Mutations in a nanobody directed at an XRE family transcriptional regulator

The target is an XRE family transcriptional regulator from Burkholderiaceae, possibly a single domain of it. Its site consists of helices and adjoining loops, where nonpolar side chains lie among polar and mostly acidic ones. Every structure and outcome here is computed, and nothing rests on measured binding.

Target sequence: MPIHYKHPPAKNLADLKAELGLTGKQMADLCWLAGDQHWRKYTNPRDPRPMSAQMLFTMMAQLELDKETLERIFERMRRAGAEFSPVPDGEQQP

Starting nanobody: QVQLQESGGGLVQPGGSLRLSCAASGTTSSDGPVGWYRQAPGKERELVASILTVYFITYAESVEGRFTISRDNVKNTLYLQMNSLKPEDTAMYYCRDYRSGSWGQGTQVTVSS

A model of the two together, with the target as the first chain:
Amino acid sequence: MPIHYKHPPAKNLADLKAELGLTGKQMADLCWLAGDQHWRKYTNPRDPRPMSAQMLFTMMAQLELDKETLERIFERMRRAGAEFSPVPDGEQQP
Amino acid sequence: QVQLQESGGGLVQPGGSLRLSCAASGTTSSDGPVGWYRQAPGKERELVASILTVYFITYAESVEGRFTISRDNVKNTLYLQMNSLKPEDTAMYYCRDYRSGSWGQGTQVTVSS
């Protein structure tokens, strides 16, 4: 049975950012957005971009899952043929 | 119900170091998202550092390179190592457990010459 999805309202996403205390860039990094994509497009009060289920899942899975489970998922991605390496933010920032 | 207790604050000269501790009790989410915040008099509470996942650790720009957040999941304790302290780091420091929304009661850090 397919999953029904309706994206969160922009206000809820803005509240999440405030709760986490992150900048827009840090929110984008948490969601694995490409370098020039901006979190603020999803929280625009007049015309917000709808957040995909994949983007929301990427964010929530990282916040909810423990290290062992995340590492198993990453390993399965590599076995499927992906080149994948998470980069710890605190260890690579200038 | 998560209860958080900060300790390790005090008075220190500029350039000095302090290590803050936050002991958590009553929790099973020892690897869940946690963070340190601070609030100076007359200012809003601001994020200092967080561990959101084992692969996503953040710092406020003003403390990057000087402060290090870490945790001991066996002791259920969150730490903040603060080096090269400056007068502008003077604030009440709070730890937070994101899943419960709980805050500690705070520990005062005063950096004064």

Residues are numbered sequentially along each chain, not by an antibody scheme. Mutations are always in the nanobody, and each design is made from and compared with the parent sequence, meaning the best so far.

Arg96Gln, in CDR3, scores below the starting nanobody. The arginine hydrogen bonds to the backbone of target Glu19, which the shorter, neutral glutamine may not reach. The mutant cannot be placed reliably on the target.

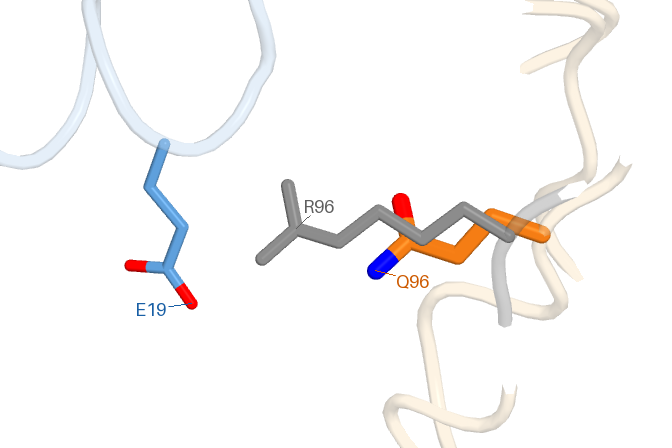
Arg96Gln near target Glu19, with the old side chain gray, the new one orange and target residues blue, as in all close-ups. Throughout, dashed lines are the polar contacts of just the one model drawn; the text goes by what most predictions agree on, which may be fewer bonds.

Ser50Lys with Phe56Leu, both in CDR2, gives a poorer predicted binder. Ser50 only grazes target Leu22, whereas the Phe56 ring rests against target Gln26, Asp29 and Leu30. The new pose is uncertain, and either the added charge or the lost ring could be responsible.

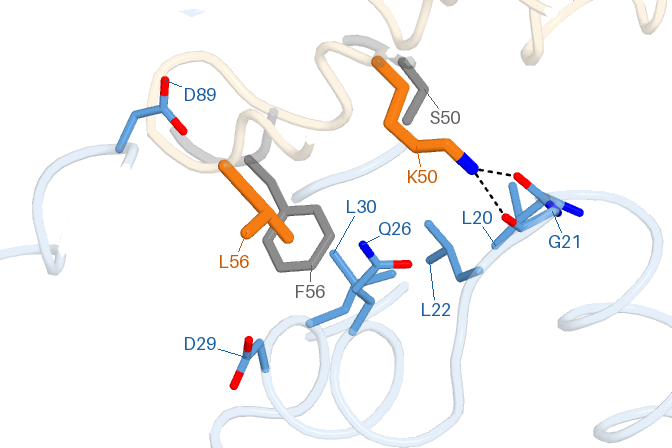
Ser50Lys and Phe56Leu with target Leu22, Gln26, Asp29 and Leu30.

The predicted effect of Ser50Tyr with Tyr55Asn is negative. Tyr55, also in CDR2, hydrogen bonds to target Glu71 and lies against Phe74 and Pro86, a span probably too great for asparagine. With no dependable model, this cannot be separated from the added bulk at 50.

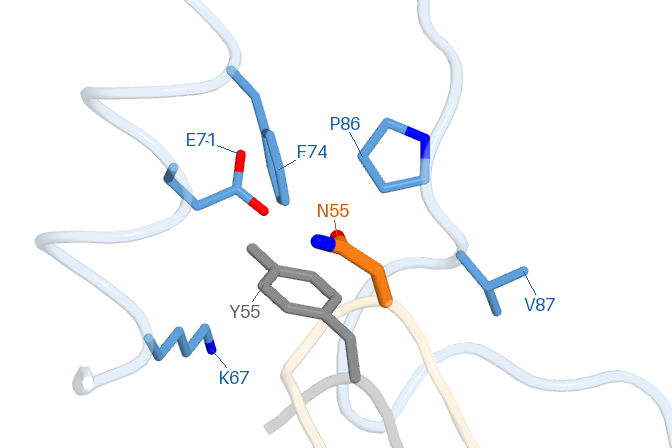
Tyr55Asn with target Glu71, Phe74 and Pro86.

Phe56Met alone is inferior by the score. Its pose is unresolved, but methionine is also nonpolar, which suggests that the target surface around Gln26 and Leu30 prefers a flat ring to a flexible chain.

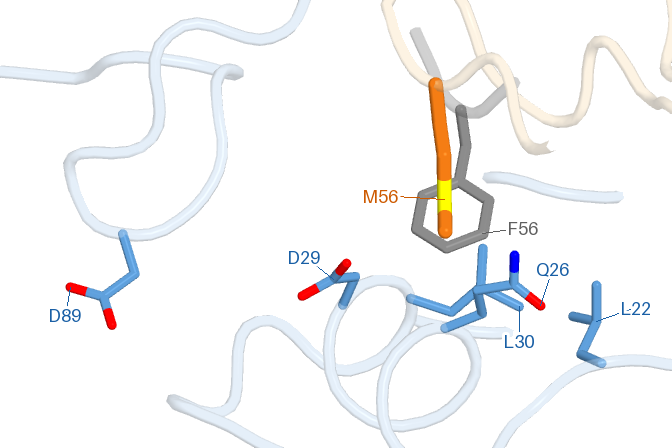
Phe56Met with target Gln26, Asp29 and Leu30.

Thr58Pro, in CDR2, is predicted to be helpful and enters the parent sequence. Proline keeps threonine's contacts with target Leu22 and Gln26, and the neighboring Tyr59 backbone gains a hydrogen bond to Gln26, perhaps because proline restrains the chain. The gain comes despite losing the bond from nanobody Tyr37 to the target Glu19 backbone and the salt bridge from nanobody Arg99 to target Glu64.

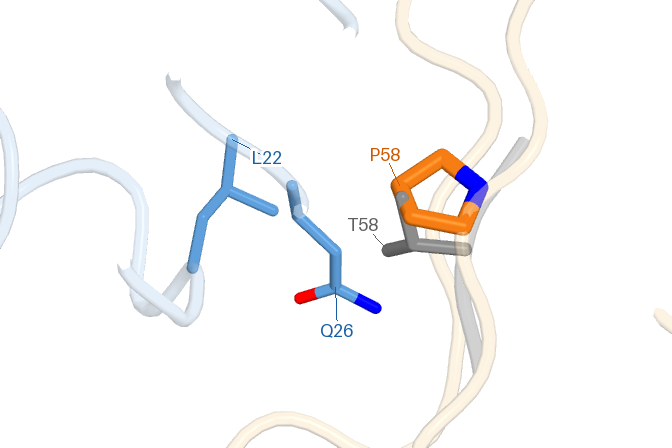
Thr58Pro with target Leu22 and Gln26.

Thr53Tyr with Tyr55Leu, in CDR2, scores far below the parent sequence. Thr53 sits against target Gln62, where a ring may be too large, and leucine at 55 cannot hydrogen bond to target Glu71. Neither explanation can be checked, as no reliable complex emerges.

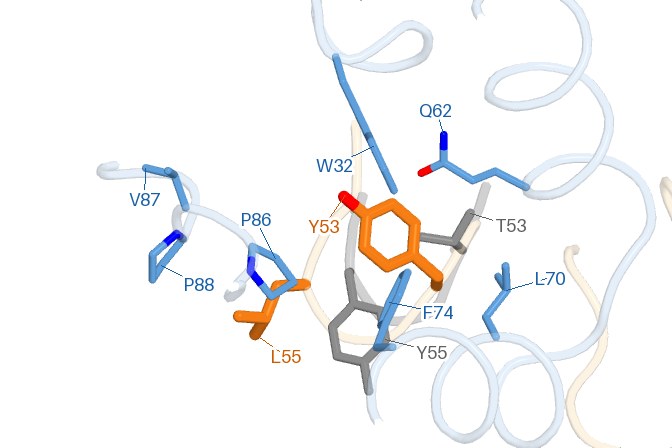
Thr53Tyr and Tyr55Leu with target Gln62, Phe74 and Pro86.

Tyr55Ile with Phe56Tyr is predicted to be harmless, scoring about level, and is not retained. In a shifted pose, Ile55 lacks the bond to target Glu71 but touches Trp32, Phe74 and Pro86. Tyr56 keeps the ring contacts and adds a hydrogen bond to the target Gln26 backbone, so gains and losses may cancel.

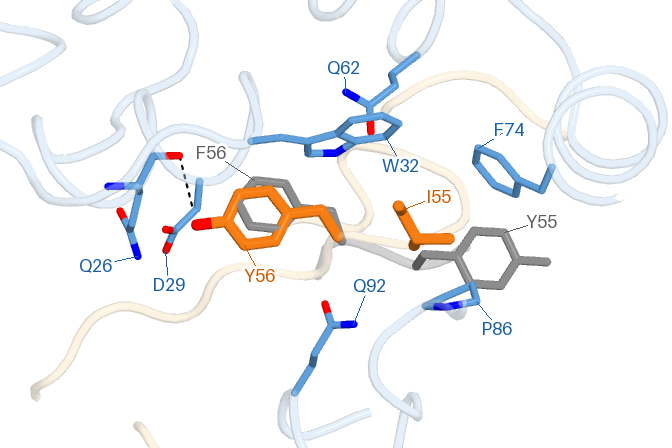
Tyr55Ile and Phe56Tyr with target Gln26, Asp29, Trp32, Phe74 and Pro86.

Leu52Asn, in CDR2, has a strongly negative predicted effect. Leucine lies against target Leu22 and Leu63, where an amide would probably shed water without finding partners. The mutant's placement is uncertain.

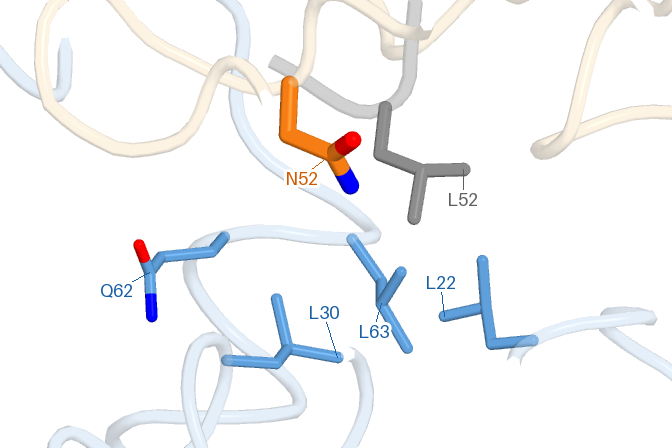
Leu52Asn with target Leu22 and Leu63.

Thr53Asn with Phe56Tyr is superior by the score, and both mutations are carried forward. Where threonine merely touched target Gln62, asparagine hydrogen bonds to its backbone and side chain and reaches Leu70. Tyr56 again bonds to the target Gln26 backbone. Nanobody Leu52 trades target Leu22 for Leu30, and the Arg99 salt bridge returns. Either mutation, or both, may account for the gain.

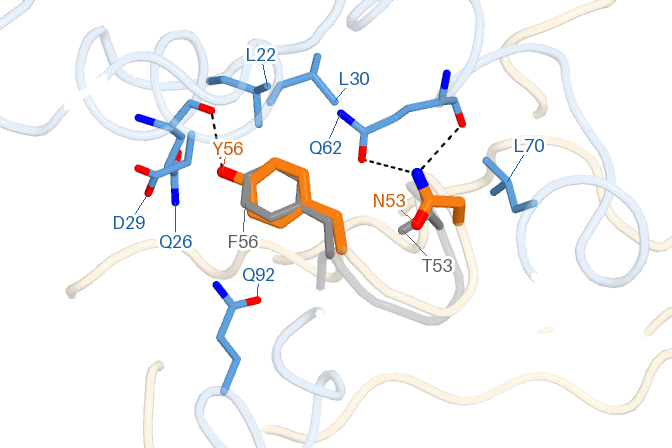
Thr53Asn and Phe56Tyr with target Gln26, Asp29, Leu30, Gln62 and Leu70.

Tyr56Gly yields a much poorer predicted binder. The contacts with target Gln26, Asp29 and Leu30 vanish, leaving glycine only brushing Asp89 and Gly90. The pose shifts: nanobody Asp31 gains bonds to target Lys67 and Glu68, but Leu52, Asn53 and Val54 all lose contacts. The ring therefore seems to anchor CDR2.

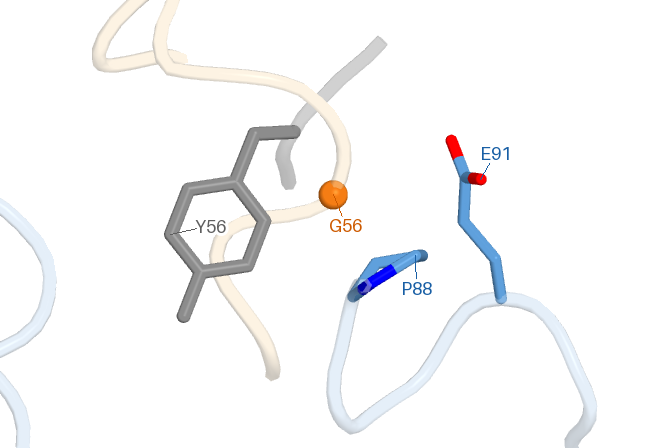
Tyr56Gly with target Pro88 and Glu91, the old binder laid onto the new pose.

Ile57Asn with Pro58Phe, in CDR2, is far inferior by the score. Ile57 touches target Asp89, and Pro58 fits against Leu22 and Gln26. Phenylalanine may crowd that spot or relax the backbone, but the model is too uncertain to apportion the loss.

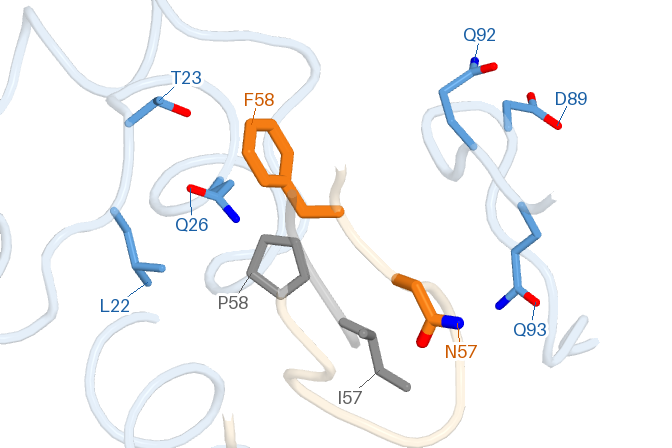
Ile57Asn and Pro58Phe with target Leu22, Gln26 and Asp89.

Asn53Asp is predicted to be very harmful. Aspartate still touches target Gln62 but loses the hydrogen bonds to it and the contact with Leu70. The two side chains are similar in shape, so the likely cause is exchanging a hydrogen bond donor for a negative charge, which cannot pair with a backbone carbonyl.

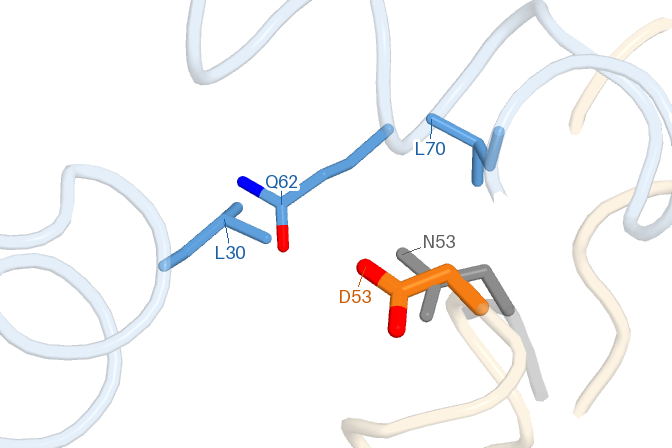
Asn53Asp with target Leu30, Gln62 and Leu70.

Tyr55Ile with Tyr56Gln scores far below the parent sequence. Ile55 keeps target Phe74 and Pro86 but not Glu71, and Gln56 replaces the ring's contacts with a bond to the target Asp29 backbone. As the pose shifts, Asn53 loses its backbone bond to target Gln62. Ile55 was tolerated beside Tyr56 in an earlier parent sequence, which points tentatively to the missing ring.

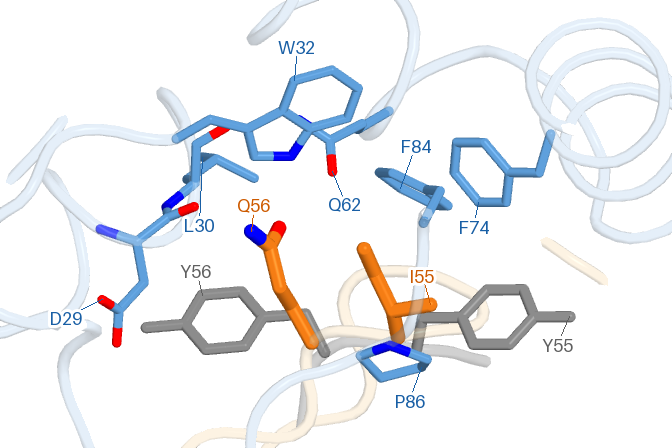
Tyr55Ile and Tyr56Gln with target Asp29, Leu30, Phe74 and Pro86.

For Val54Gln in CDR2 with Gly101Lys in CDR3, the predicted effect is positive, and both join the parent sequence. Glutamine keeps valine's contact with target Lys67 and adds a hydrogen bond to its backbone. Nanobody Asp31 also bonds to that backbone and Tyr55 reaches target Leu70, although Arg96 loses its bond to target Glu19. Lys101 only skims Glu19, where glycine had no steady contact. The contacts point to Gln54, but the pair leaves the credit unresolved.

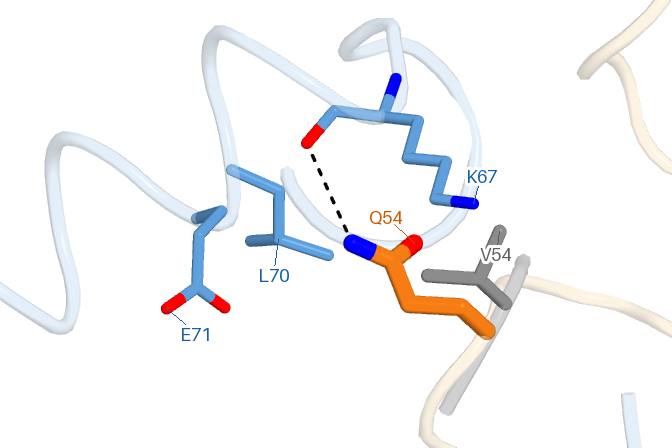
Val54Gln with target Lys67, Leu70 and Glu71.

Tyr55Val with Lys101Leu makes a far poorer predicted binder. Valine is probably too short to cover target Leu70, Phe74 and Pro86 and cannot bond to Glu71, while leucine removes a positive charge near target Glu19. No trustworthy pose is available to distinguish these effects.

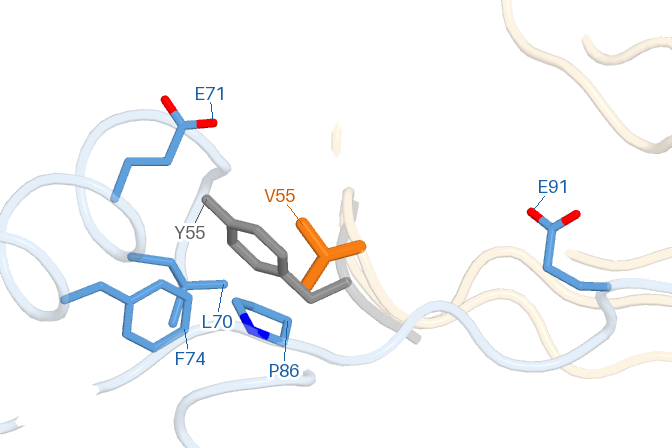
Tyr55Val with target Leu70, Glu71, Phe74 and Pro86.

Leu52Asp with Asn53Tyr is heavily inferior by the score. The first puts a charge where leucine met target Leu63, and the second removes the amide bonded to the target Gln62 backbone. Both are plausible liabilities, though the complex cannot be modelled with confidence.

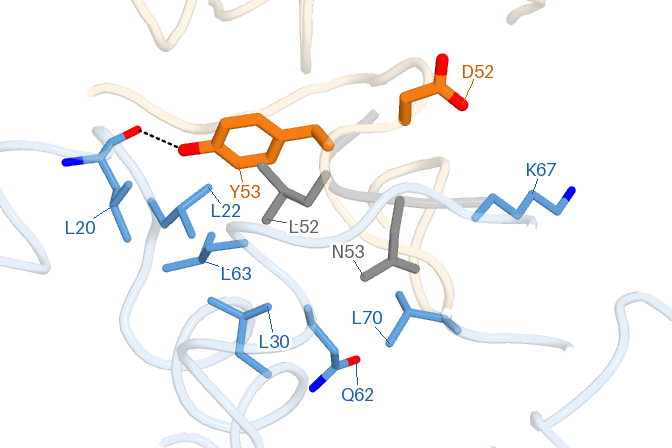
Leu52Asp and Asn53Tyr with target Gln62, Leu63 and Leu70.

Gln54Leu scores far below the parent sequence. Leucine still lies against target Lys67 but cannot bond to its backbone, and nanobody Tyr55 loses target Leu70. This single change suggests that the amide matters beyond filling space.

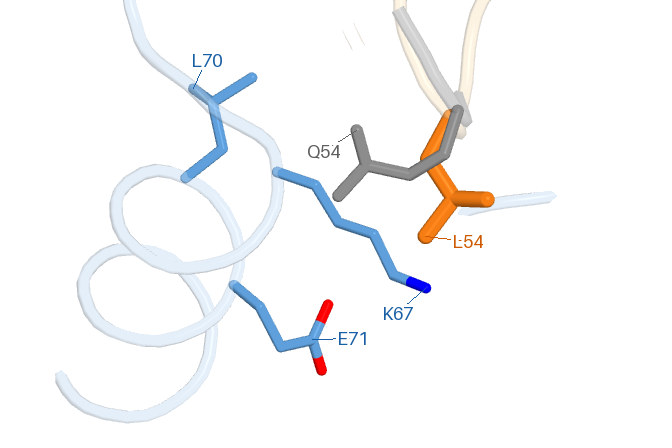
Gln54Leu with target Lys67, Leu70 and Glu71.

Asn53Thr with Gln54Val, which restores both starting residues, has a large negative predicted effect. Contact with target Gln62 and Lys67 persists, but the bonds to their backbones disappear, and positions 53 and 55 lose target Leu70. This again suggests that touching these residues is not enough.

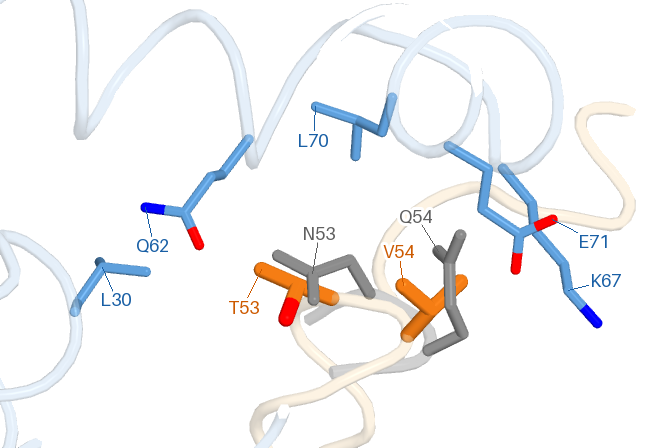
Asn53Thr and Gln54Val with target Gln62, Lys67 and Leu70.

Thr28Val, in CDR1, leaves the score essentially unchanged and is not kept. Neither side chain makes steady contact with the target, which probably explains the indifference.

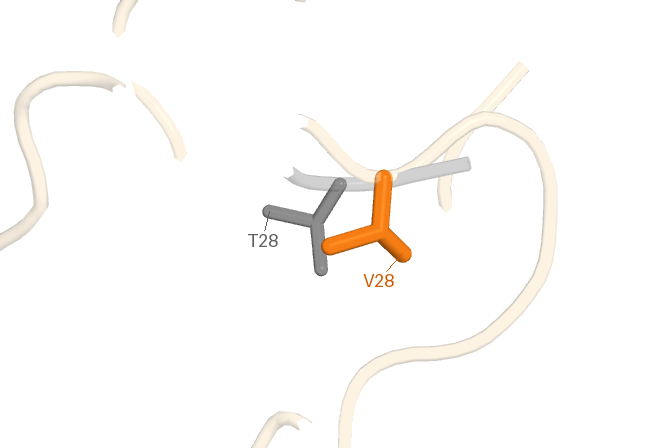
Thr28Val, with no target residue close enough to be drawn.

The best design carries Thr53Asn, Val54Gln, Phe56Tyr, Thr58Pro and Gly101Lys. It scores far above the starting nanobody, and its interface is predicted with confidence.

Final sequence: QVQLQESGGGLVQPGGSLRLSCAASGTTSSDGPVGWYRQAPGKERELVASILNQYYIPYAESVEGRFTISRDNVKNTLYLQMNSLKPEDTAMYYCRDYRSKSWGQGTQVTVSS

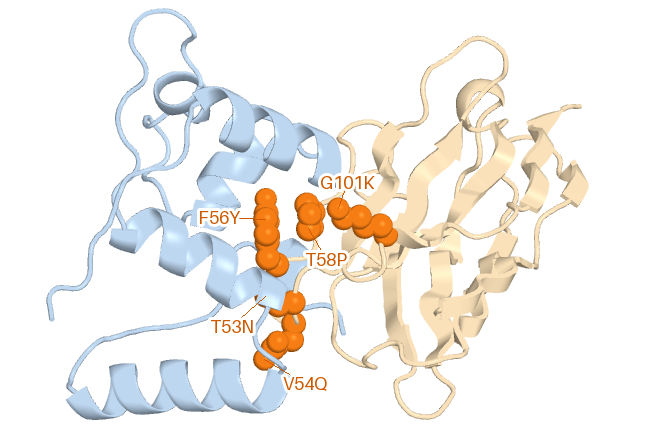
The final complex, with the target pale blue, the binder pale orange and side chains that differ from the start as orange spheres.

For this target, the predictions favor an interface carried by CDR2, combining nonpolar contact with hydrogen bonds to the target backbone. Position 52 suits leucine against target Leu63. Positions 53 and 54 suit neutral amides, asparagine bonding to the backbone of target Gln62 and glutamine to that of Lys67. Tyrosine at 55 covers target Leu70, Phe74 and Pro86 while bonding to Glu71, although isoleucine is tolerated in one pairing. Position 56 calls for an aromatic ring against target Gln26, Asp29 and Leu30, with tyrosine adding a backbone bond, and position 58 favors proline. In CDR3, Tyr98 against target Leu20 and Arg99 paired with target Glu64 support the interface but are untested, and the contribution of Lys101 is unresolved.

The predictions disfavor polar residues at 52, aspartate at 53, leucine at 54, loss of the ring at 56 and, in the starting context, glutamine at 96. Tyrosine at 53, asparagine, leucine or valine at 55, phenylalanine at 58, and lysine or tyrosine at 50 also appear best avoided, though each is seen only alongside another mutation.